# Nanobody substitutions against an IS200-like transposase

The target is a transposase IS200-like domain-containing protein from Pseudomonadota.

Target sequence: MQYRRSLVAGGTYFFTLVTHGRAPWFAHAPWVDALGEAMRHVRQTHPFETLAIAVMPDHLHCLWRLPEGDADYATRWMLIKQTVTRCIRAQHPGAKVWQDRFWEHTIRNDNDYAVHCNYIHFNPVKHGLVAQASDWQHSSFARFVAEGIYDTAWGVSAMPRMPIVSPGE

Starting nanobody, numbered sequentially along the chain: QVQLVESGGGVVQPGRSLRLSCAASGFTFDDYDEGWYRQAPGKQRELVAYINSDGSKTRYADSVKGRFTISRDNSKNTMYLQMNSLKPEDTAVYYCARIDLDPIPRLYWGQGTQVTVSS

Every structure and binding outcome here is a computational prediction rather than a measurement.

## I99V

Does I99V, in the binder's CDR3 loop, favour binding or disfavour it?

Result: It is predicted to disfavour binding. Ile99 rests against target Ala142. With valine, one carbon smaller, the binder cannot be placed reliably, which suggests that isoleucine's extra reach matters against so small a partner. The starting design remains the current lead.

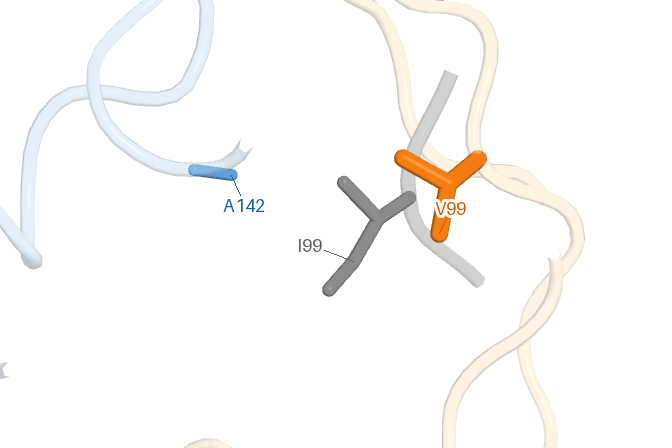
I99V beside target Ala142, with the old side chain gray, the new one orange and the target blue. In every panel, a dashed line is a polar contact in that particular model; the discussion ignores those that don't recur across predictions.

## I104A

Does I104A, also in CDR3, strengthen or weaken the complex?

Result: It weakens the predicted complex, and Ile104 stays. Isoleucine fits into a nonpolar patch formed by target Val32, Leu35, Gly36, Met39 and Val55. The alanine design yields no trustworthy binding arrangement, probably because a lone methyl group covers too little of that surface.

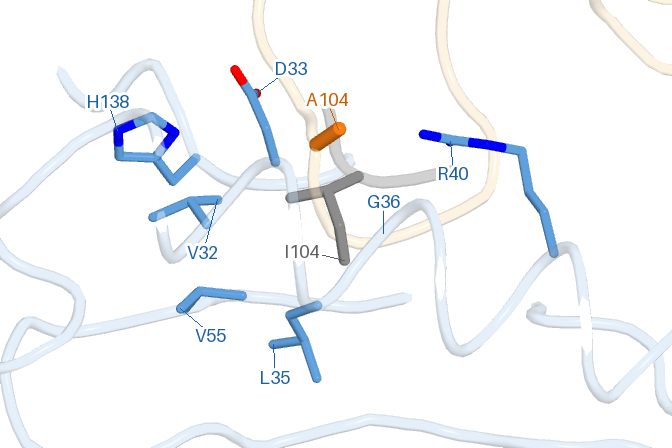
I104A among target residues including Val32, Leu35, Gly36 and Val55.

## F29S

How is F29S, in CDR1, expected to bind relative to the current lead?

Result: Binding is likely much improved, and this design becomes the current lead. Neither the bulky phenylalanine nor the small, polar serine makes lasting contact with the target.

Elsewhere, binder Asp102 gains a salt bridge and a backbone hydrogen bond to target Arg40, and binder Leu47 trades packing for a backbone hydrogen bond to target Thr152. Binder Gln44 leaves target Ala131, and binder Arg106 loses its backbone bond with target Gln137. The effect appears indirect, and these exchanges do not clearly explain its size.

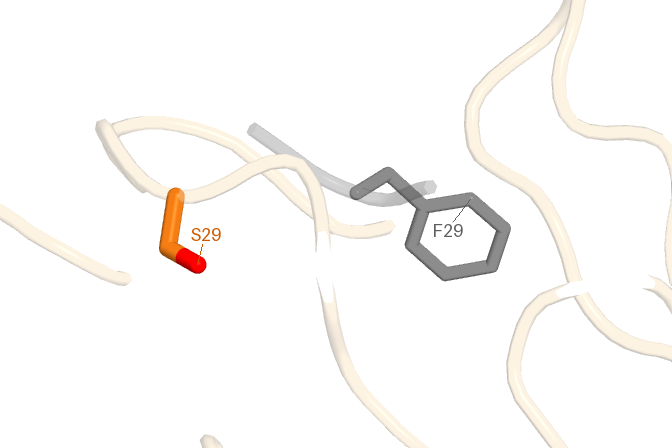
F29S, with the old binder laid onto the new pose and no target residue close enough to draw.

## S56D

Should S56D, in CDR2, be considered a gain-of-binding substitution?

Result: No, predicted binding is about the same, so Ser56 stays. Neither serine nor the negatively charged aspartate engages the target steadily. Binder Arg59 gains packing and a hydrogen bond with target Glu147, while binder Asp102 loses both links to target Arg40. These changes may offset each other.

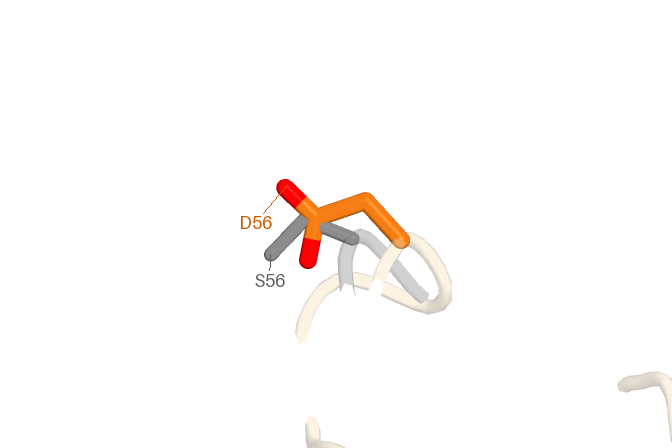
S56D, with no target residue near enough to show.

## D100E

Does D100E, in CDR3, favour binding or disfavour it?

Result: The prediction favours it, and D100E joins F29S in the current lead. Glutamate keeps the negative charge on a side chain one carbon longer, but neither residue has a stable target contact. Binder Asp102 actually loses its salt bridge with target Arg40, so the contacts do not explain the gain.

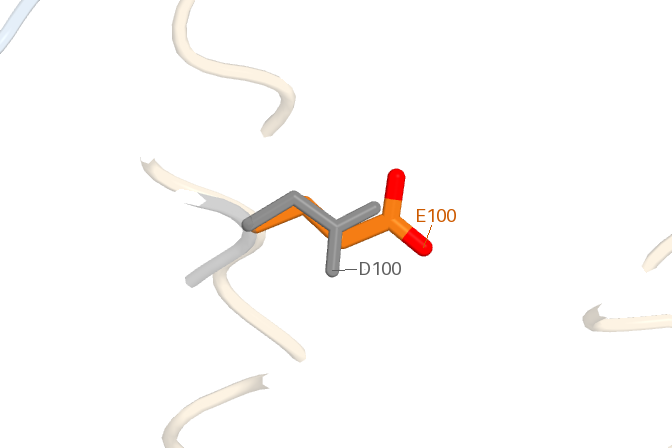
D100E, with no target residue within drawing range.

## D33I

Does D33I, in the binder's CDR1, strengthen or weaken the complex?

Result: It greatly strengthens the modelled complex, and the current lead now carries F29S, D100E and D33I. The aspartate has no steady partner on the target, whereas isoleucine lies against target Ala142 and Ala146. These alanines, a helical turn apart, offer a nonpolar surface that plausibly suits a hydrocarbon better than a charge.

In the binder's framework, Tyr37 now packs against target Ser134 and hydrogen-bonds to its backbone, and the backbone of Arg45 bonds to target Gln132. Binder Leu47 gives up its hydrogen bond to target Thr152, and binder Tyr50 leaves target Ala146.

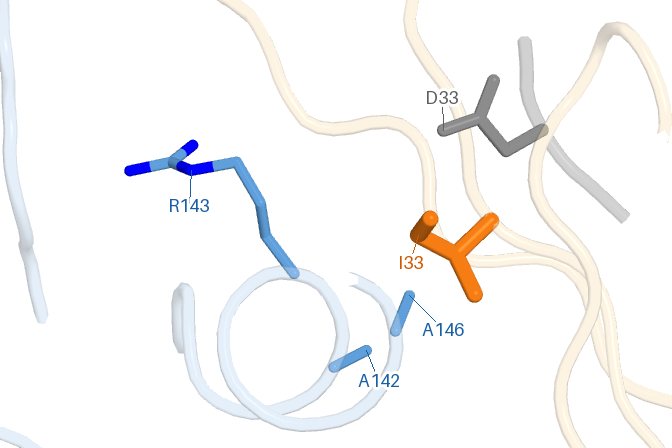
D33I beside target Ala142, Arg143 and Ala146.

## P105T

What is the expected binding outcome of P105T, in CDR3?

Result: Binding is likely much impaired relative to the current lead, which keeps Pro105. Proline nestles against target Ile53, His138, Ser139 and Ser140, and its backbone hydrogen-bonds to His138. Threonine keeps the serines, bonding backbone to backbone with Ser139, but loses Ile53 and His138. The binder shifts, and its Tyr37 leaves target Ser134. Proline's ring probably both fills this site and holds the loop's shape.

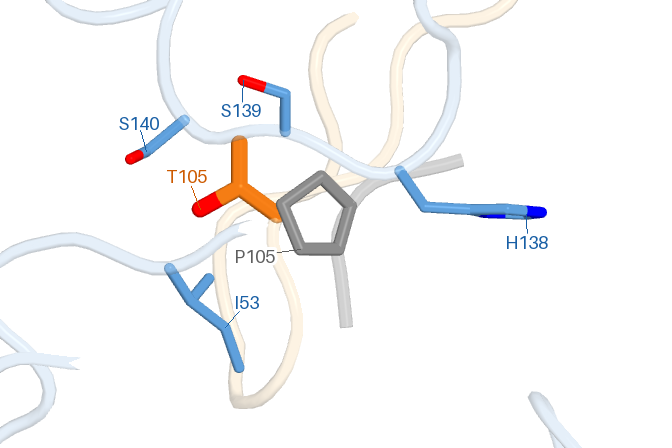
P105T with target Ile53, His138, Ser139 and Ser140.

## L107V

Does L107V, in CDR3, count as a gain-of-binding substitution?

Result: No, predicted binding falls sharply, and Leu107 stays. Leucine lies along target Asp135 and Gln137, with a backbone-to-backbone hydrogen bond to the latter. Valine's backbone still bonds to Gln137, but both packing contacts disappear, and binder Ile33 comes away from target Ala142 and Ala146. Valine may be too short to seat this end of the loop.

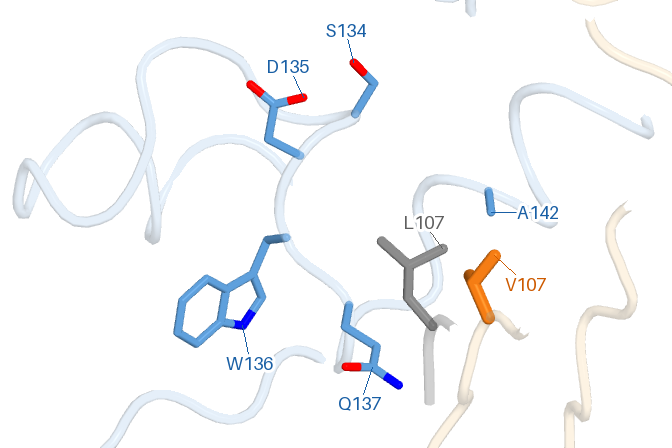
L107V near target residues including Asp135, Trp136 and Gln137.

## Y50W

Is binding favoured or disfavoured by Y50W, in CDR2?

Result: It is strongly disfavoured in the prediction, so Tyr50 stays. Both aromatic residues touch target Ala142 and Val145, so their own contacts do not explain the drop. However, binder Ile33 loses target Ala142, and binder Ile104 loses target His138. The larger tryptophan may crowd the surface it shares with Ile33.

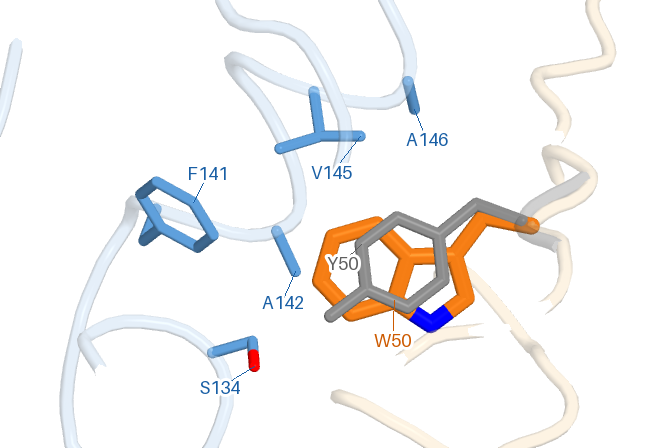
Y50W facing target residues including Ala142, Val145 and Ala146.

## I33P

Does I33P, in CDR1, make the complex stronger or weaker?

Result: The predicted complex is far weaker, and the current lead is unchanged. Isoleucine covers target Ala142 and Ala146, while proline makes no consistent contact. The framework links from binder Tyr37 to target Ser134 and from binder Arg45 to target Gln132 also go. Proline's side chain curls back onto its own backbone, so it probably lacks the reach and may distort the chain.

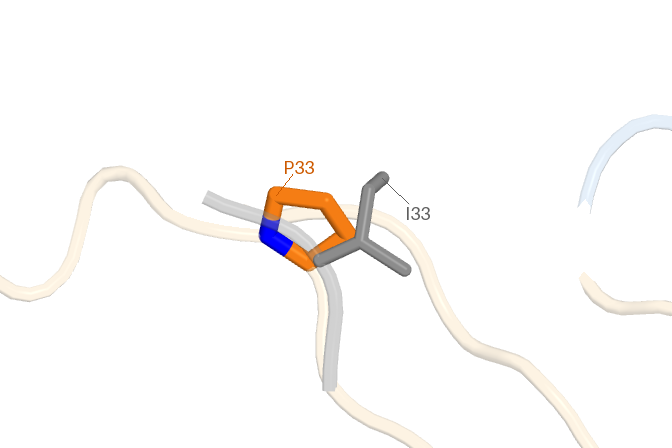
I33P, with the old binder overlaid on the new pose and no target residue close enough to draw.

## L101R

How should L101R, in CDR3, compare with the current lead?

Result: Its expected binding is far poorer, so Leu101 stays. Leucine leans on target Arg143 without bringing a charge. Arginine still touches that residue but places two positive charges close together. Their repulsion is a likely reason that the binder shifts, taking its Ile33 off target Ala142 and Ala146.

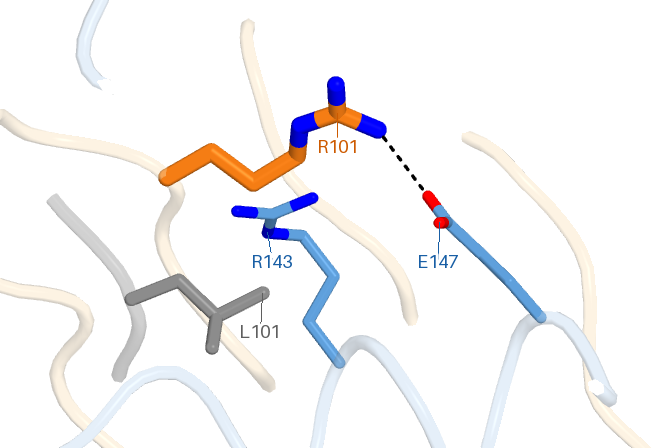
L101R beside target Arg143 and Glu147.

## L107I

Should L107I, in CDR3, be considered a gain-of-binding substitution?

Result: No, it is predicted to be about neutral, and Leu107 is retained. Isoleucine loses leucine's contact with target Asp135 but still packs against target Gln137, whose backbone hydrogen bond passes to binder Arg106. The Asp135 contact therefore seems dispensable. Because isoleucine and valine both branch near the backbone, valine's poor showing more likely reflects size than branching.

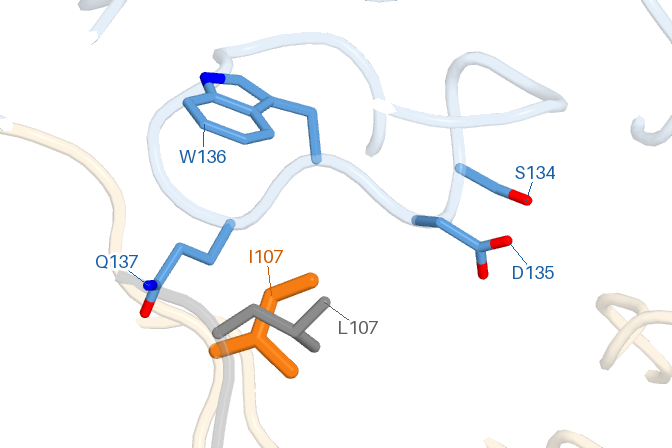
L107I with target Ser134, Asp135, Trp136 and Gln137.

## P105H

Does P105H, in CDR3, favour binding or disfavour it?

Result: It heavily disfavours predicted binding and is not kept. Histidine touches target Ser140 and Arg143, giving up proline's contacts with target Ile53, His138 and Ser139, including the hydrogen bond. The binder moves, and its Ile33 loses both target alanines. As with threonine, a polar replacement seems unable to reproduce proline's compact fit.

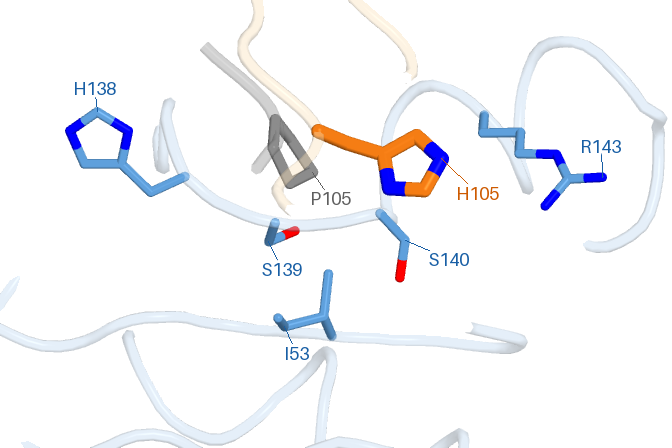
P105H among target Ile53, His138, Ser139, Ser140 and Arg143.

## I104L

Does I104L, in CDR3, strengthen or weaken the complex?

Result: It weakens the modelled complex, so Ile104 stays. Leucine keeps isoleucine's contacts with target Leu35, Gly36 and Met39 but misses Val32, Val55 and His138. Binder Tyr37 also moves from target Ser134 to Thr152. Leucine and isoleucine match in size and are both nonpolar, so this patch appears to select for shape too.

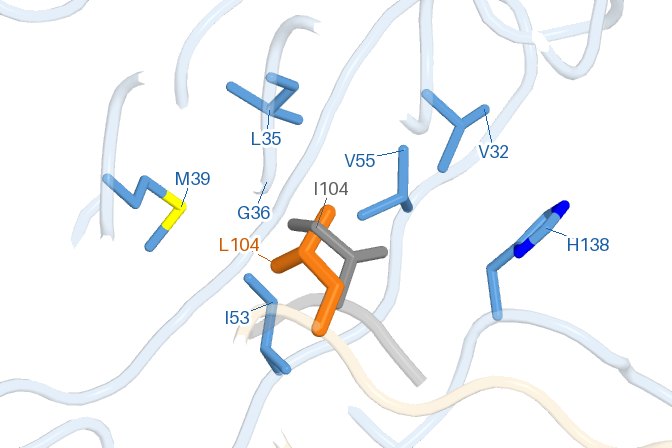
I104L among target residues including Val32, Leu35, Met39, Val55 and His138.

## I33F

What binding outcome is expected for I33F, in CDR1?

Result: Binding is likely much impaired, and the current lead stands. Phenylalanine touches target Arg143 and Ala146, whereas isoleucine covers Ala142 and Ala146. Binder Leu47, Arg59 and Ile104 also lose packing with target Ser134, Val145 and His138, respectively. The broad ring may keep the binder from settling closely against the helix.

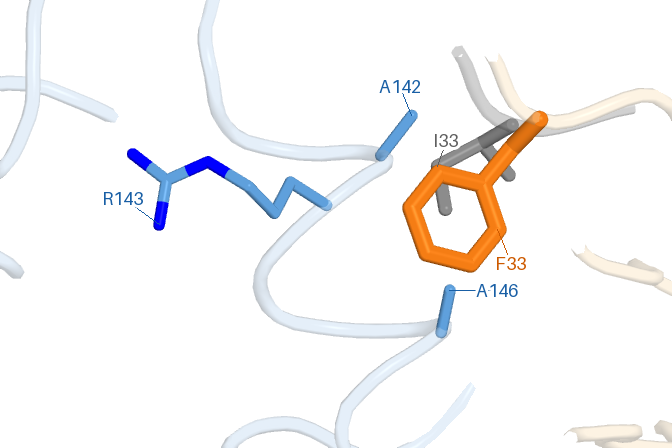
I33F beside target Ala142, Arg143 and Ala146.

## I33Y

Is I33Y, in CDR1, a gain-of-binding substitution?

Result: No, it is predicted to lose binding, and Ile33 stays. Tyrosine keeps target Ala146 and adds packing and a hydrogen bond with target Glu147, but misses Ala142. Binder Tyr37 and Arg45 lose their links to target Ser134 and Gln132. The new hydrogen bond may partly compensate for an ill-fitting ring, which would account for a milder loss than with phenylalanine.

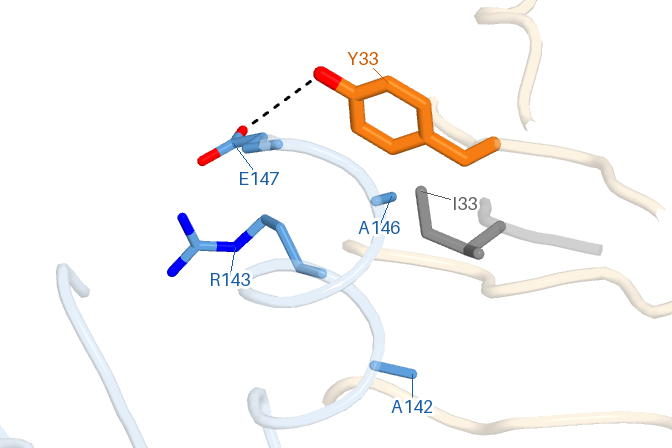
I33Y with target Ala142, Arg143, Ala146 and Glu147.

## F29S, D33I and D100E together

The best design overall carries F29S, D33I and D100E. It is predicted to bind far better than the starting nanobody, and its interface is modelled with confidence.

Final sequence: QVQLVESGGGVVQPGRSLRLSCAASGFTSDDYIEGWYRQAPGKQRELVAYINSDGSKTRYADSVKGRFTISRDNSKNTMYLQMNSLKPEDTAVYYCARIELDPIPRLYWGQGTQVTVSS

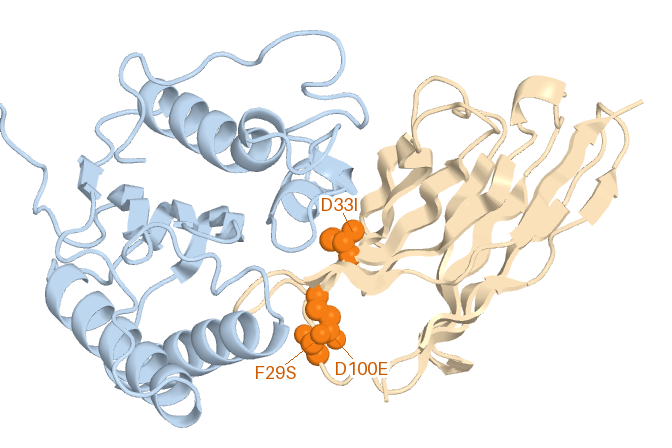
The whole final complex, with the target pale blue, the binder pale orange and the side chains that differ from the start as orange spheres.

## What this target wants from a binder

The predictions favour closely fitted nonpolar side chains in CDR3. Ile104 fills the target patch around Val32, Met39 and Val55, and Pro105 sits against target Ile53 and His138. They are supported by isoleucine at binder position 99, uncharged leucine at 101, and leucine or isoleucine at 107. Salt bridges from binder Asp102 to target Arg43 and from binder Arg106 to target Asp33 flank this core, though neither is tested by substitution.

On the target helix bearing Ala142, Val145 and Ala146, the predictions favour binder Ile33 alongside Tyr50. Of the residues tried at position 33, only isoleucine reaches both alanines. Binder Arg59 and framework residues Tyr37, Gln44, Arg45 and Leu47 extend the interface. Binder Ser29 and Glu100 are also favoured, apparently for indirect reasons.

The predictions argue against shrinking binder positions 99, 104 or 107, moving the branch at 104, replacing Pro105 with a polar residue, or placing a positive charge beside target Arg143. They also disfavour tryptophan at binder position 50 and aspartate, proline or an aromatic ring at 33.